# A nanobody against a Halobacteriales DUF5615 protein

The target is a DUF5615 domain-containing protein from Halobacteriales, possibly just one domain of it. Its site centres on strand residues Y69 and R99 to F102, flanked by helical T56, D57 and R90 and loop residues including D105 and W107. All structures and binding effects here are inferred by computation, not observed.

Target sequence: MKLLCDEHVPPAVANALRGEGIDAASLSEELGSGTKDTDLLDYAAKREYIILTNDTDFVGETGHAGILYYDDQQVSPRELAGAIRNVDDRLPDEELVDRTLFVPDGWV

Starting nanobody: QVQLQESGGGLVQPGGSLRLSCAASGSTFGILYMGWYRQPPGKQREWVATILSSGKTIYADSVKGRFAISRDNAKNTVYLQMNDLKPEDTAVYYCNANDGDRQSWGQGTQVTVSS

Here is the predicted structure of the unmutated complex.
């Protein structure tokens, strides 16, 4: 699983993901701040990144390698990373194409 | 396999209300979340609302405050209460269910908001 973390994803989450063995990149490090949603989708699709985001504007979008949506209220980095590890363990990446999964609910 | 059947669509005037129902049957054990999508005429399907197994609800900005998603676990049924309907809410509404491995779609119910 190759994850692109939205600029609002806390660094602690990205670090927890890497601790689970997930290749996690930060959008702000890749493209800088202020990137439009359409530019993020295009960038991620070309590189087969699955997007990790708390922005409901991504929910239900198509033309991407997968979207993991989380609610940013009281997110535990360890719980979120563990849930995403369970998604990666259970589903091959091709099953995430054009899908939005809601994490961590149901994946812990 | 999960089978989904939508109902409750119809023709309504602007400002009116409708309640959509989605009954799930078959292998409903393990459903993680259910939700509603809609496809307006000539447009791509767009997300409307989701209810998680925890009961938590999430809405698209365009419907927040007007629509309410709810669930009756005893009936394996999800509802979409649509209030203050506008012409731009005109669409075929689809129910969706996800068990982590698979997702299932209903056949859709037409909602038309017109004077």
């Amino acid at each position: 699983m190759k994850l692109l973390c939205d600029e609002h994803v806390p660094p602690a989450v990205a670090n927890a993901l890497r601790g689970e063995g997930i290749d996690a990149a930060s959008l702000s490090e890749e493209l800088g701040s202020g990137t439009k949603d359409t530019d993020l989708l295009d960038y991620a699709a070309k590189r087969e990144y699955i997007i990790l985001t708390n922005d409901t504007d991504f929910v239900g979008e198509t033309g991407h390698a997968g979207i993991l949506y989380y609610d940013d209220q009281q997110v535990s980095p360890r719980e979120l990373a563990g849930a995403i590890r369970n998604v990666d363990d259970r589903l091959p990446d091709e099953e995430l194409v054009d899908r939005t999964l809601f994490v961590p609910d149901g994946w812990v | 396999q999960v089978q989904l059947q939508e109902s409750g669509g119809g023709l309504v005037q602007p400002g009116g209300s409708l309640r959509l129902s989605c009954a799930a049957s078959g292998s409903t054990f393990g459903i993680l979340y259910m939700g509603w999508y809609r496809q307006p005429p000539g447009k791509q399907r767009e997300w409307v609302a989701t209810i998680l197994s925890s009961g938590k609800t999430i809405y698209a900005d365009s419907v927040k405050g007007r629509f309410a998603i709810s669930r009756d676990n005893a009936k394996n049924t999800v509802y979409l209460q649509m209030n203050d309907l506008k012409p731009e809410d005109t669409a075929v509404y689809y129910c969706n269910a996800n068990d982590g491995d698979r997702q299932s779609w209903g056949q859709g119910t037409q909602v038309t908001v017109s004077s």

Numbering is sequential along each chain, not by an antibody scheme. Residues are the nanobody's unless labelled as the target's. Each step mutates the parent sequence, the best design so far.

## The loops facing target F102

Step 1 combines Y33I, I58Y and G100A. Y33 and I58 lie against target F102, Y33 also hydrogen-bonding to the target backbone, while G100 grazes the site. The variant is predicted to hold on far more loosely than the parent sequence. It has no reliable pose, leaving the cause open.

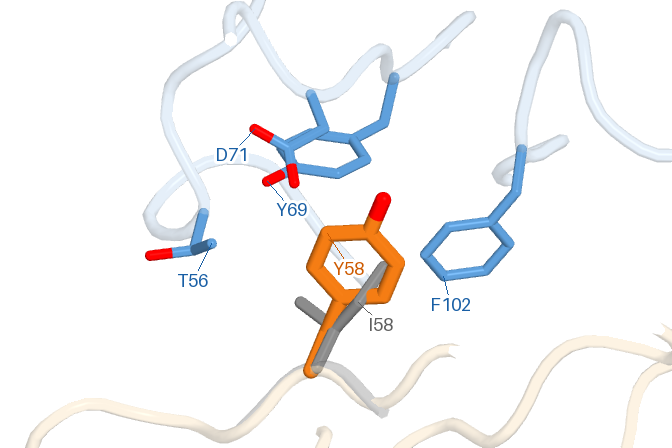
I58Y on the parent pose near target Y69 and F102, with old side chains gray, new ones orange and target residues blue. Dashes in these pictures mark polar contacts in a single prediction; the discussion ignores those that don't recur across predictions.

Step 2 makes L32M, L52V and Y59F. L32 rests on target G106 and W107, L52 on target F102 and D105, and Y59 brushes target T56. The set is likely neutral for binding, and the parent stays. Methionine keeps both partners while valine loses target F102, suggesting some latitude for hydrophobic swaps.

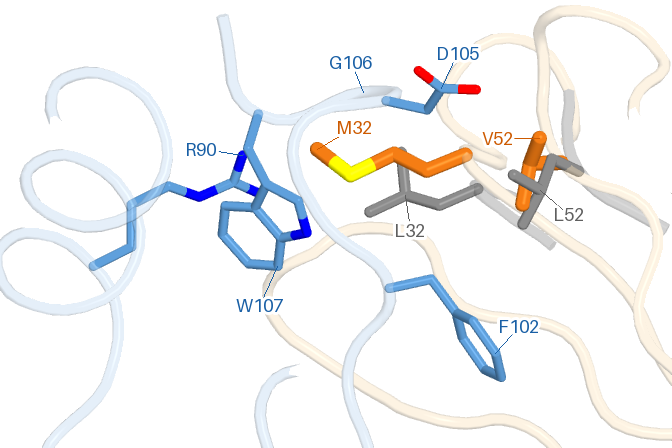
L32M and L52V with target F102, D105, G106 and W107.

## CDR3 beside target R90

Step 3 introduces L32P, S54I and D101T. Besides the L32 packing, this touches the S54 hydrogen bond to target D105 and the D101 salt bridge to target R90. The computed consequence is a loss of binding. No dependable pose emerges, but neither isoleucine nor threonine could reproduce the interaction it replaces.

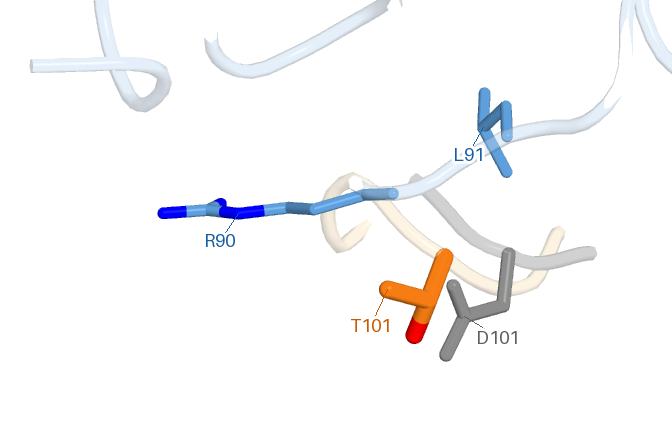
D101T beside target R90 and L91.

Step 4 tries L52I in CDR2 with D99T and D101S. Both aspartates engage target R90, D99 through a backbone hydrogen bond. Predicted binding worsens. The pose is again uncertain, though removing negative charge beside an arginine is a plausible cost.

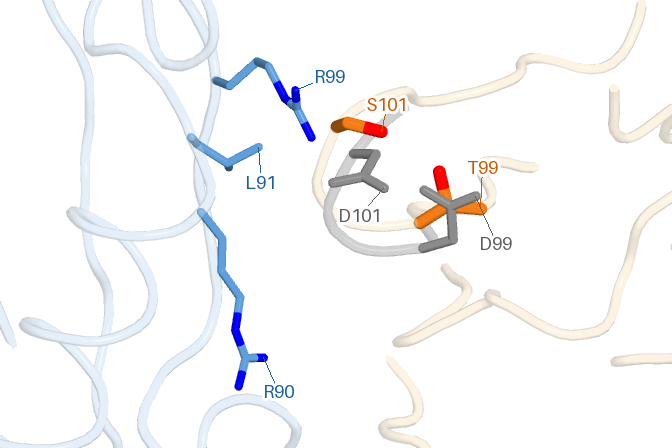
D101S and D99T near target R90 and R99.

## Around target R99, D105 and W107

Step 5 brings K56T, I58V and N98D. K56 pairs with target D71, I58 sits against target Y69 and F102, and N98 hydrogen-bonds to target R99. This variant is modelled as the stronger binder and becomes the parent sequence.

D98 now forms a salt bridge with target R99, the D101 backbone bonds to that same residue, and framework Y37 meets target G60. T56 gives up target D71, V58 keeps only target Y69, and L32 leaves target G106. The new charge pair is an attractive explanation, but no mutation is isolated.

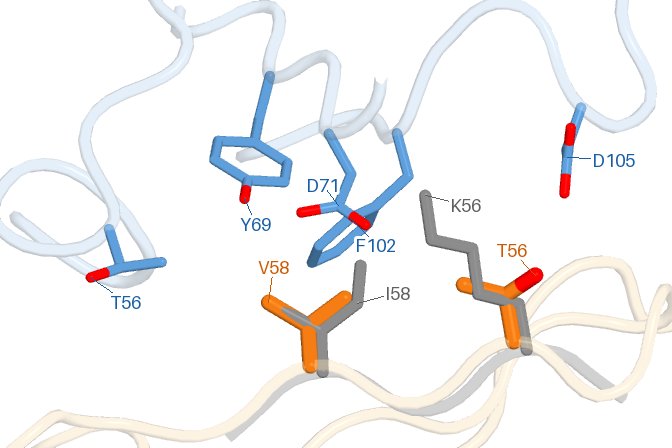
I58V and K56T among target Y69, D71, F102 and D105.

Step 6 makes F29S, Y33F and T56K. F29 has no steady partner, and T56 skims target D105. Y33 now lies on target L101 and F102, hydrogen-bonding to target W107 and the target F102 backbone. The variant is predicted to hold on more tightly and is carried forward as the parent sequence.

F33 keeps the packing without the hydrogen bonds, S29 stays clear, and the restored lysine pairs with target D105. That bridge may contribute, and the ring may matter more than its hydroxyl.

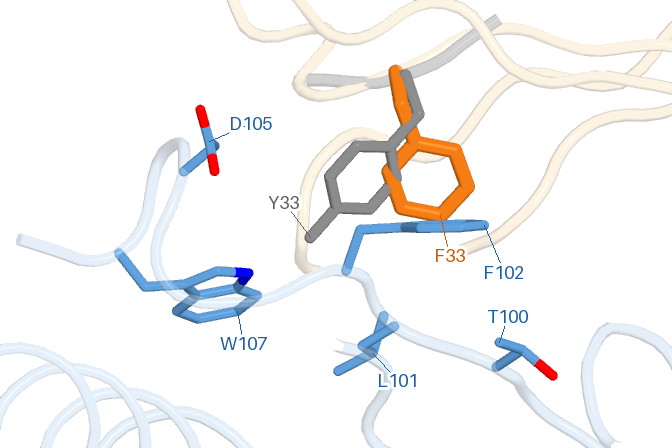
Y33F with target T100, L101, F102 and W107.

## CDR3 across the target arginines

Step 7 combines K56T, D101S and Q103L. K56 and D101 bridge to target D105 and R90 respectively, and Q103 leans on target R99. The set is likely very detrimental to binding. Both bridges vanish and L103 hardly reaches its partner, which probably outweighs a new backbone bond from G100 to target R90.

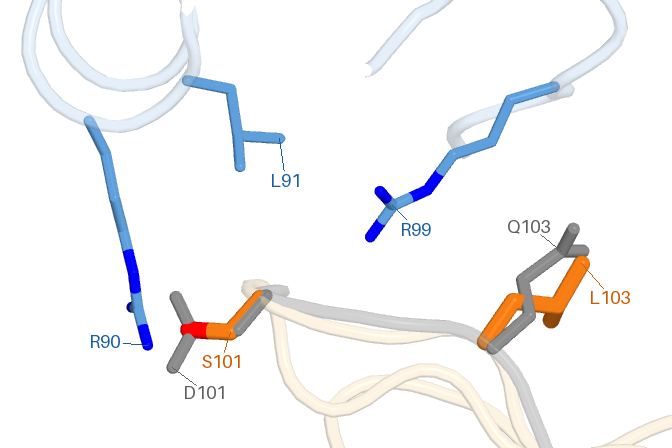
D101S and Q103L near target R90 and R99.

Step 8 tests Y59V, G100F and R102N. All replace marginal contacts, with G100 lying close to target R90, L91, R99 and W107. The model shows a large loss of binding. F100 packs against target R90 and W107 and makes a backbone bond to target R99, but D99 and D101 lose theirs. Bulk here may displace the loop.

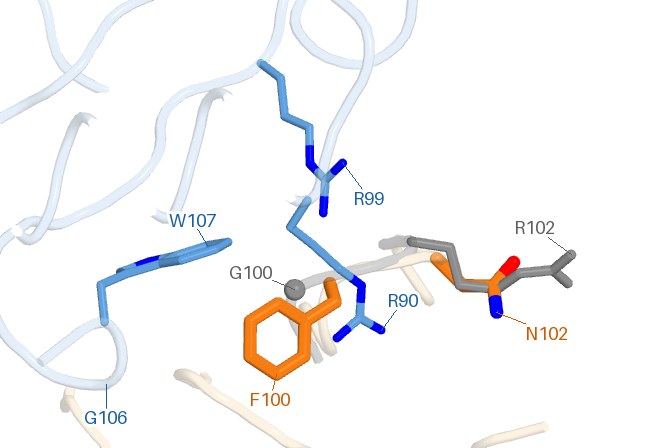
G100F and R102N with target R90, R99 and W107.

Step 9 makes F33Y, D101S and R102G. F33 covers target L101 and F102, D101 engages both target arginines, and R102 grazes target R99. Computed binding worsens. Y33 and G100 gain hydrogen bonds to the target, but Q103 loses its packing and S101 offers target R90 only a hydrogen bond, probably a poor substitute for charge.

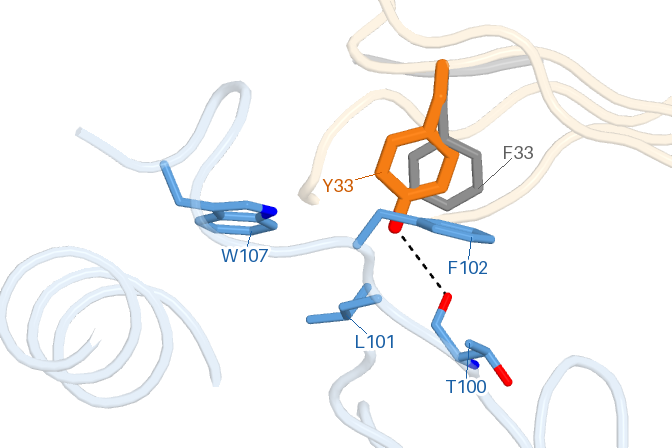
F33Y beside target T100, L101 and F102.

## The target strands from Y69 to F102

Step 10 introduces L32S, V58R and D98E, whose original residues contact target W107, Y69 and R99 respectively. The variant is predicted to be much the weaker binder. It docks differently, with R58 on target R90 and both S32 and E98 engaging target R99. Putting polar groups at hydrophobic contacts may undermine the original fit.

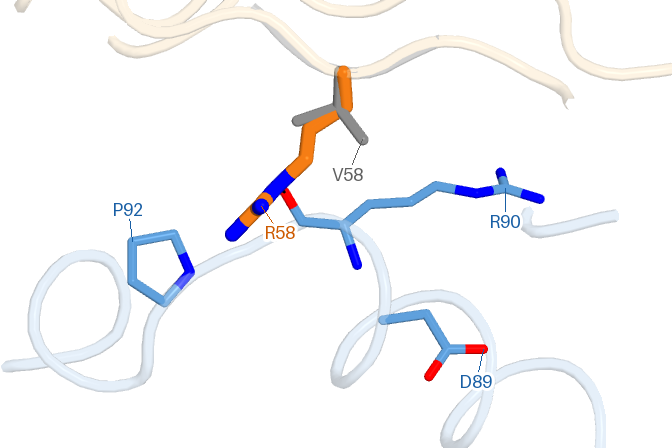
V58R near target D89, R90 and P92, with the old binder laid onto the new pose.

Step 11 combines F33Y, V58I and D101S, changing the contacts with target L101 and F102, Y69, and the arginines respectively. The variant is expected to hold on more loosely than the parent. Y33 keeps its packing and I58 regains target F102, but S101 barely meets the target and Y37 leaves target G60. The missing D101 carboxylate is again a suspect.

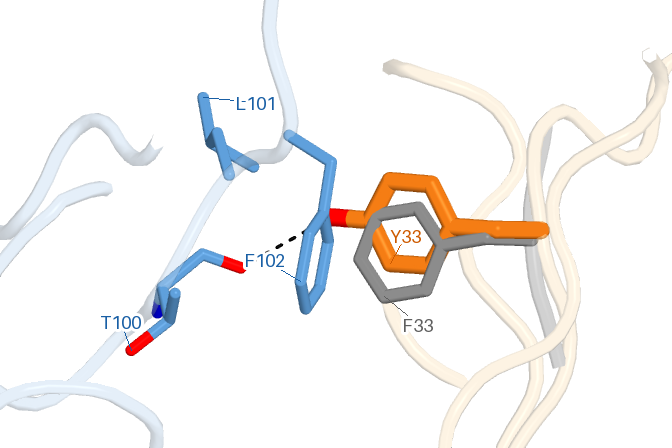
F33Y against target T100, L101 and F102.

Step 12 makes F33M, D98E and D99E, replacing the ring on target L101 and F102 and the aspartates at target R99 and R90. This is likely highly detrimental to binding. No trustworthy pose results. Since the charges are preserved, side-chain length or ring shape may matter.

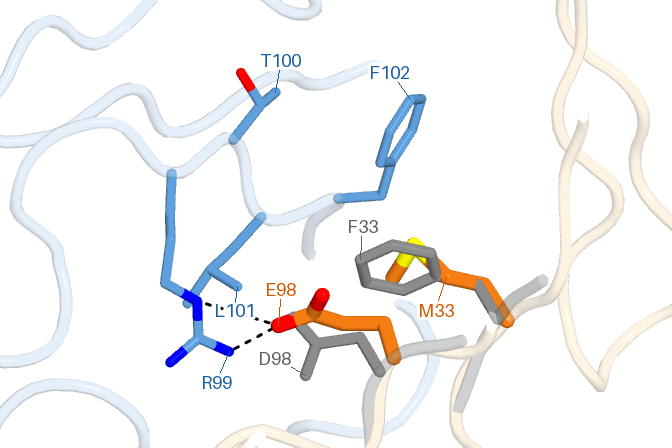
F33M and D98E along target R99 to F102.

## Around target W107 and the edges of the site

Step 13 tries L32G, Y59I and R102F. L32 rests on target W107, while Y59 and R102 only brush the target. The predicted result is a loss of binding. G32 and I59 have no steady partner and F102 of the nanobody stays marginal, though V58 picks up target F102. Uncovering the tryptophan is a plausible cost.

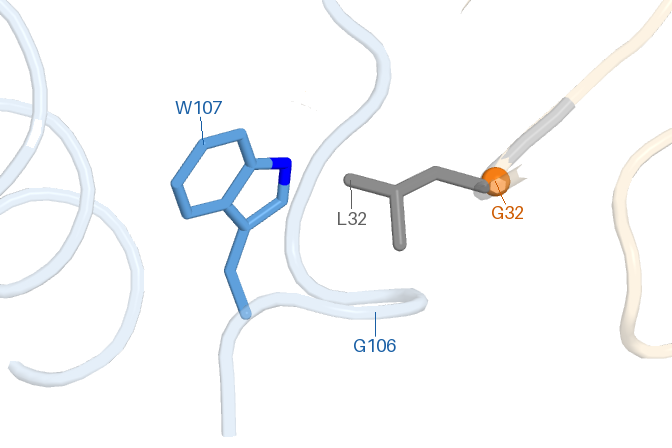
L32G beside target G106 and W107.

Step 14 brings V58Y, G100W and Q103R. V58 touches target Y69, G100 lies near target R90 and W107, and Q103 rests on target R99. Modelled binding worsens sharply. The new side chains all add contacts, yet the backbone bond of D99 shifts from target R90 to R99 and that of D101 disappears. As in step 8, a large residue at 100 may distort CDR3.

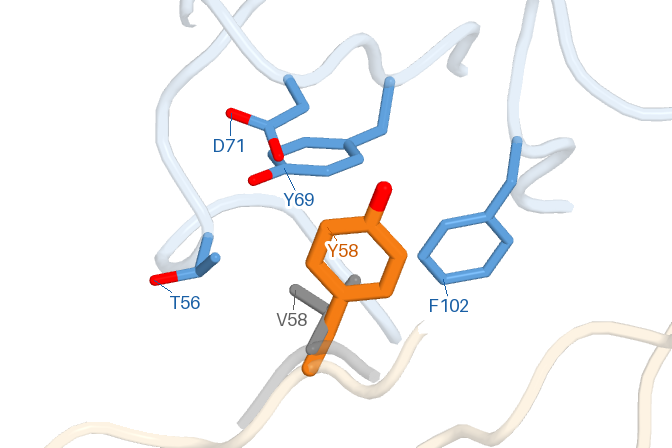
V58Y among target T56, Y69, D71 and F102.

Step 15 combines L32D, D98Y and R102Q. L32 covers target W107, D98 pairs with target R99, and R102 skims it. The variant is computed to be a far weaker binder. There is no reliable pose, but the chemistry looks mismatched, with a charge facing the tryptophan and a neutral ring replacing the arginine's partner.

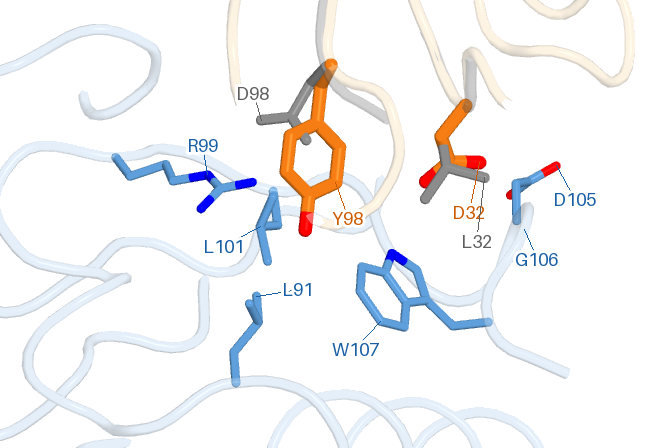
D98Y and L32D on the parent pose near target R99 and W107.

Step 16 makes L32M, F33Y and L52Y, at residues spanning target L101, F102, D105 and W107. The variant is predicted to hold on far more loosely than the parent. The mutated positions keep their partners and some contacts are added, although Y37 leaves target G60. The contacts do not explain so large a drop.

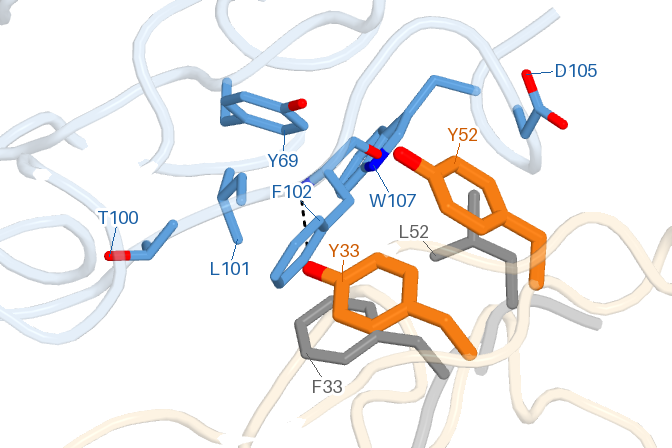
F33Y and L52Y near target L101, F102 and D105.

## What this target wants

The best design comes from step 6 and is predicted to bind far better than the start, with a confidently modelled interface. It carries F29S, Y33F, I58V and N98D, with K56 changed and then restored.

Final nanobody: QVQLQESGGGLVQPGGSLRLSCAASGSTSGILFMGWYRQPPGKQREWVATILSSGKTVYADSVKGRFAISRDNAKNTVYLQMNDLKPEDTAVYYCNADDGDRQSWGQGTQVTVSS

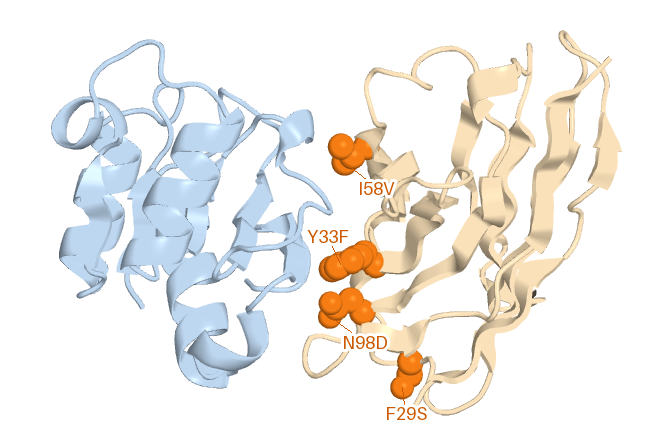
The final complex, target pale blue and nanobody pale orange, with side chains that differ from the start as orange spheres.

The predictions favor a hydrophobic centre with complementary charges around it, though mutations always came in groups, so individual roles are inferred. F33, T50 and L52 cover target F102, L32 meets target W107, and a compact V58 meets target Y69. Framework Y37 and W47 lie against target G60, T56 and V59. At the rim, aspartates at 98 and 101 pair with target R99 and R90, supported by the D99 backbone and Q103, while S54 and K56 engage target D105.

The predictions argue against removing or lengthening the CDR3 aspartates, enlarging G100, putting tyrosine or arginine at 58, or giving up a sizeable hydrophobic side chain at 32. Extra contacts from bulkier residues do not in themselves improve predicted binding.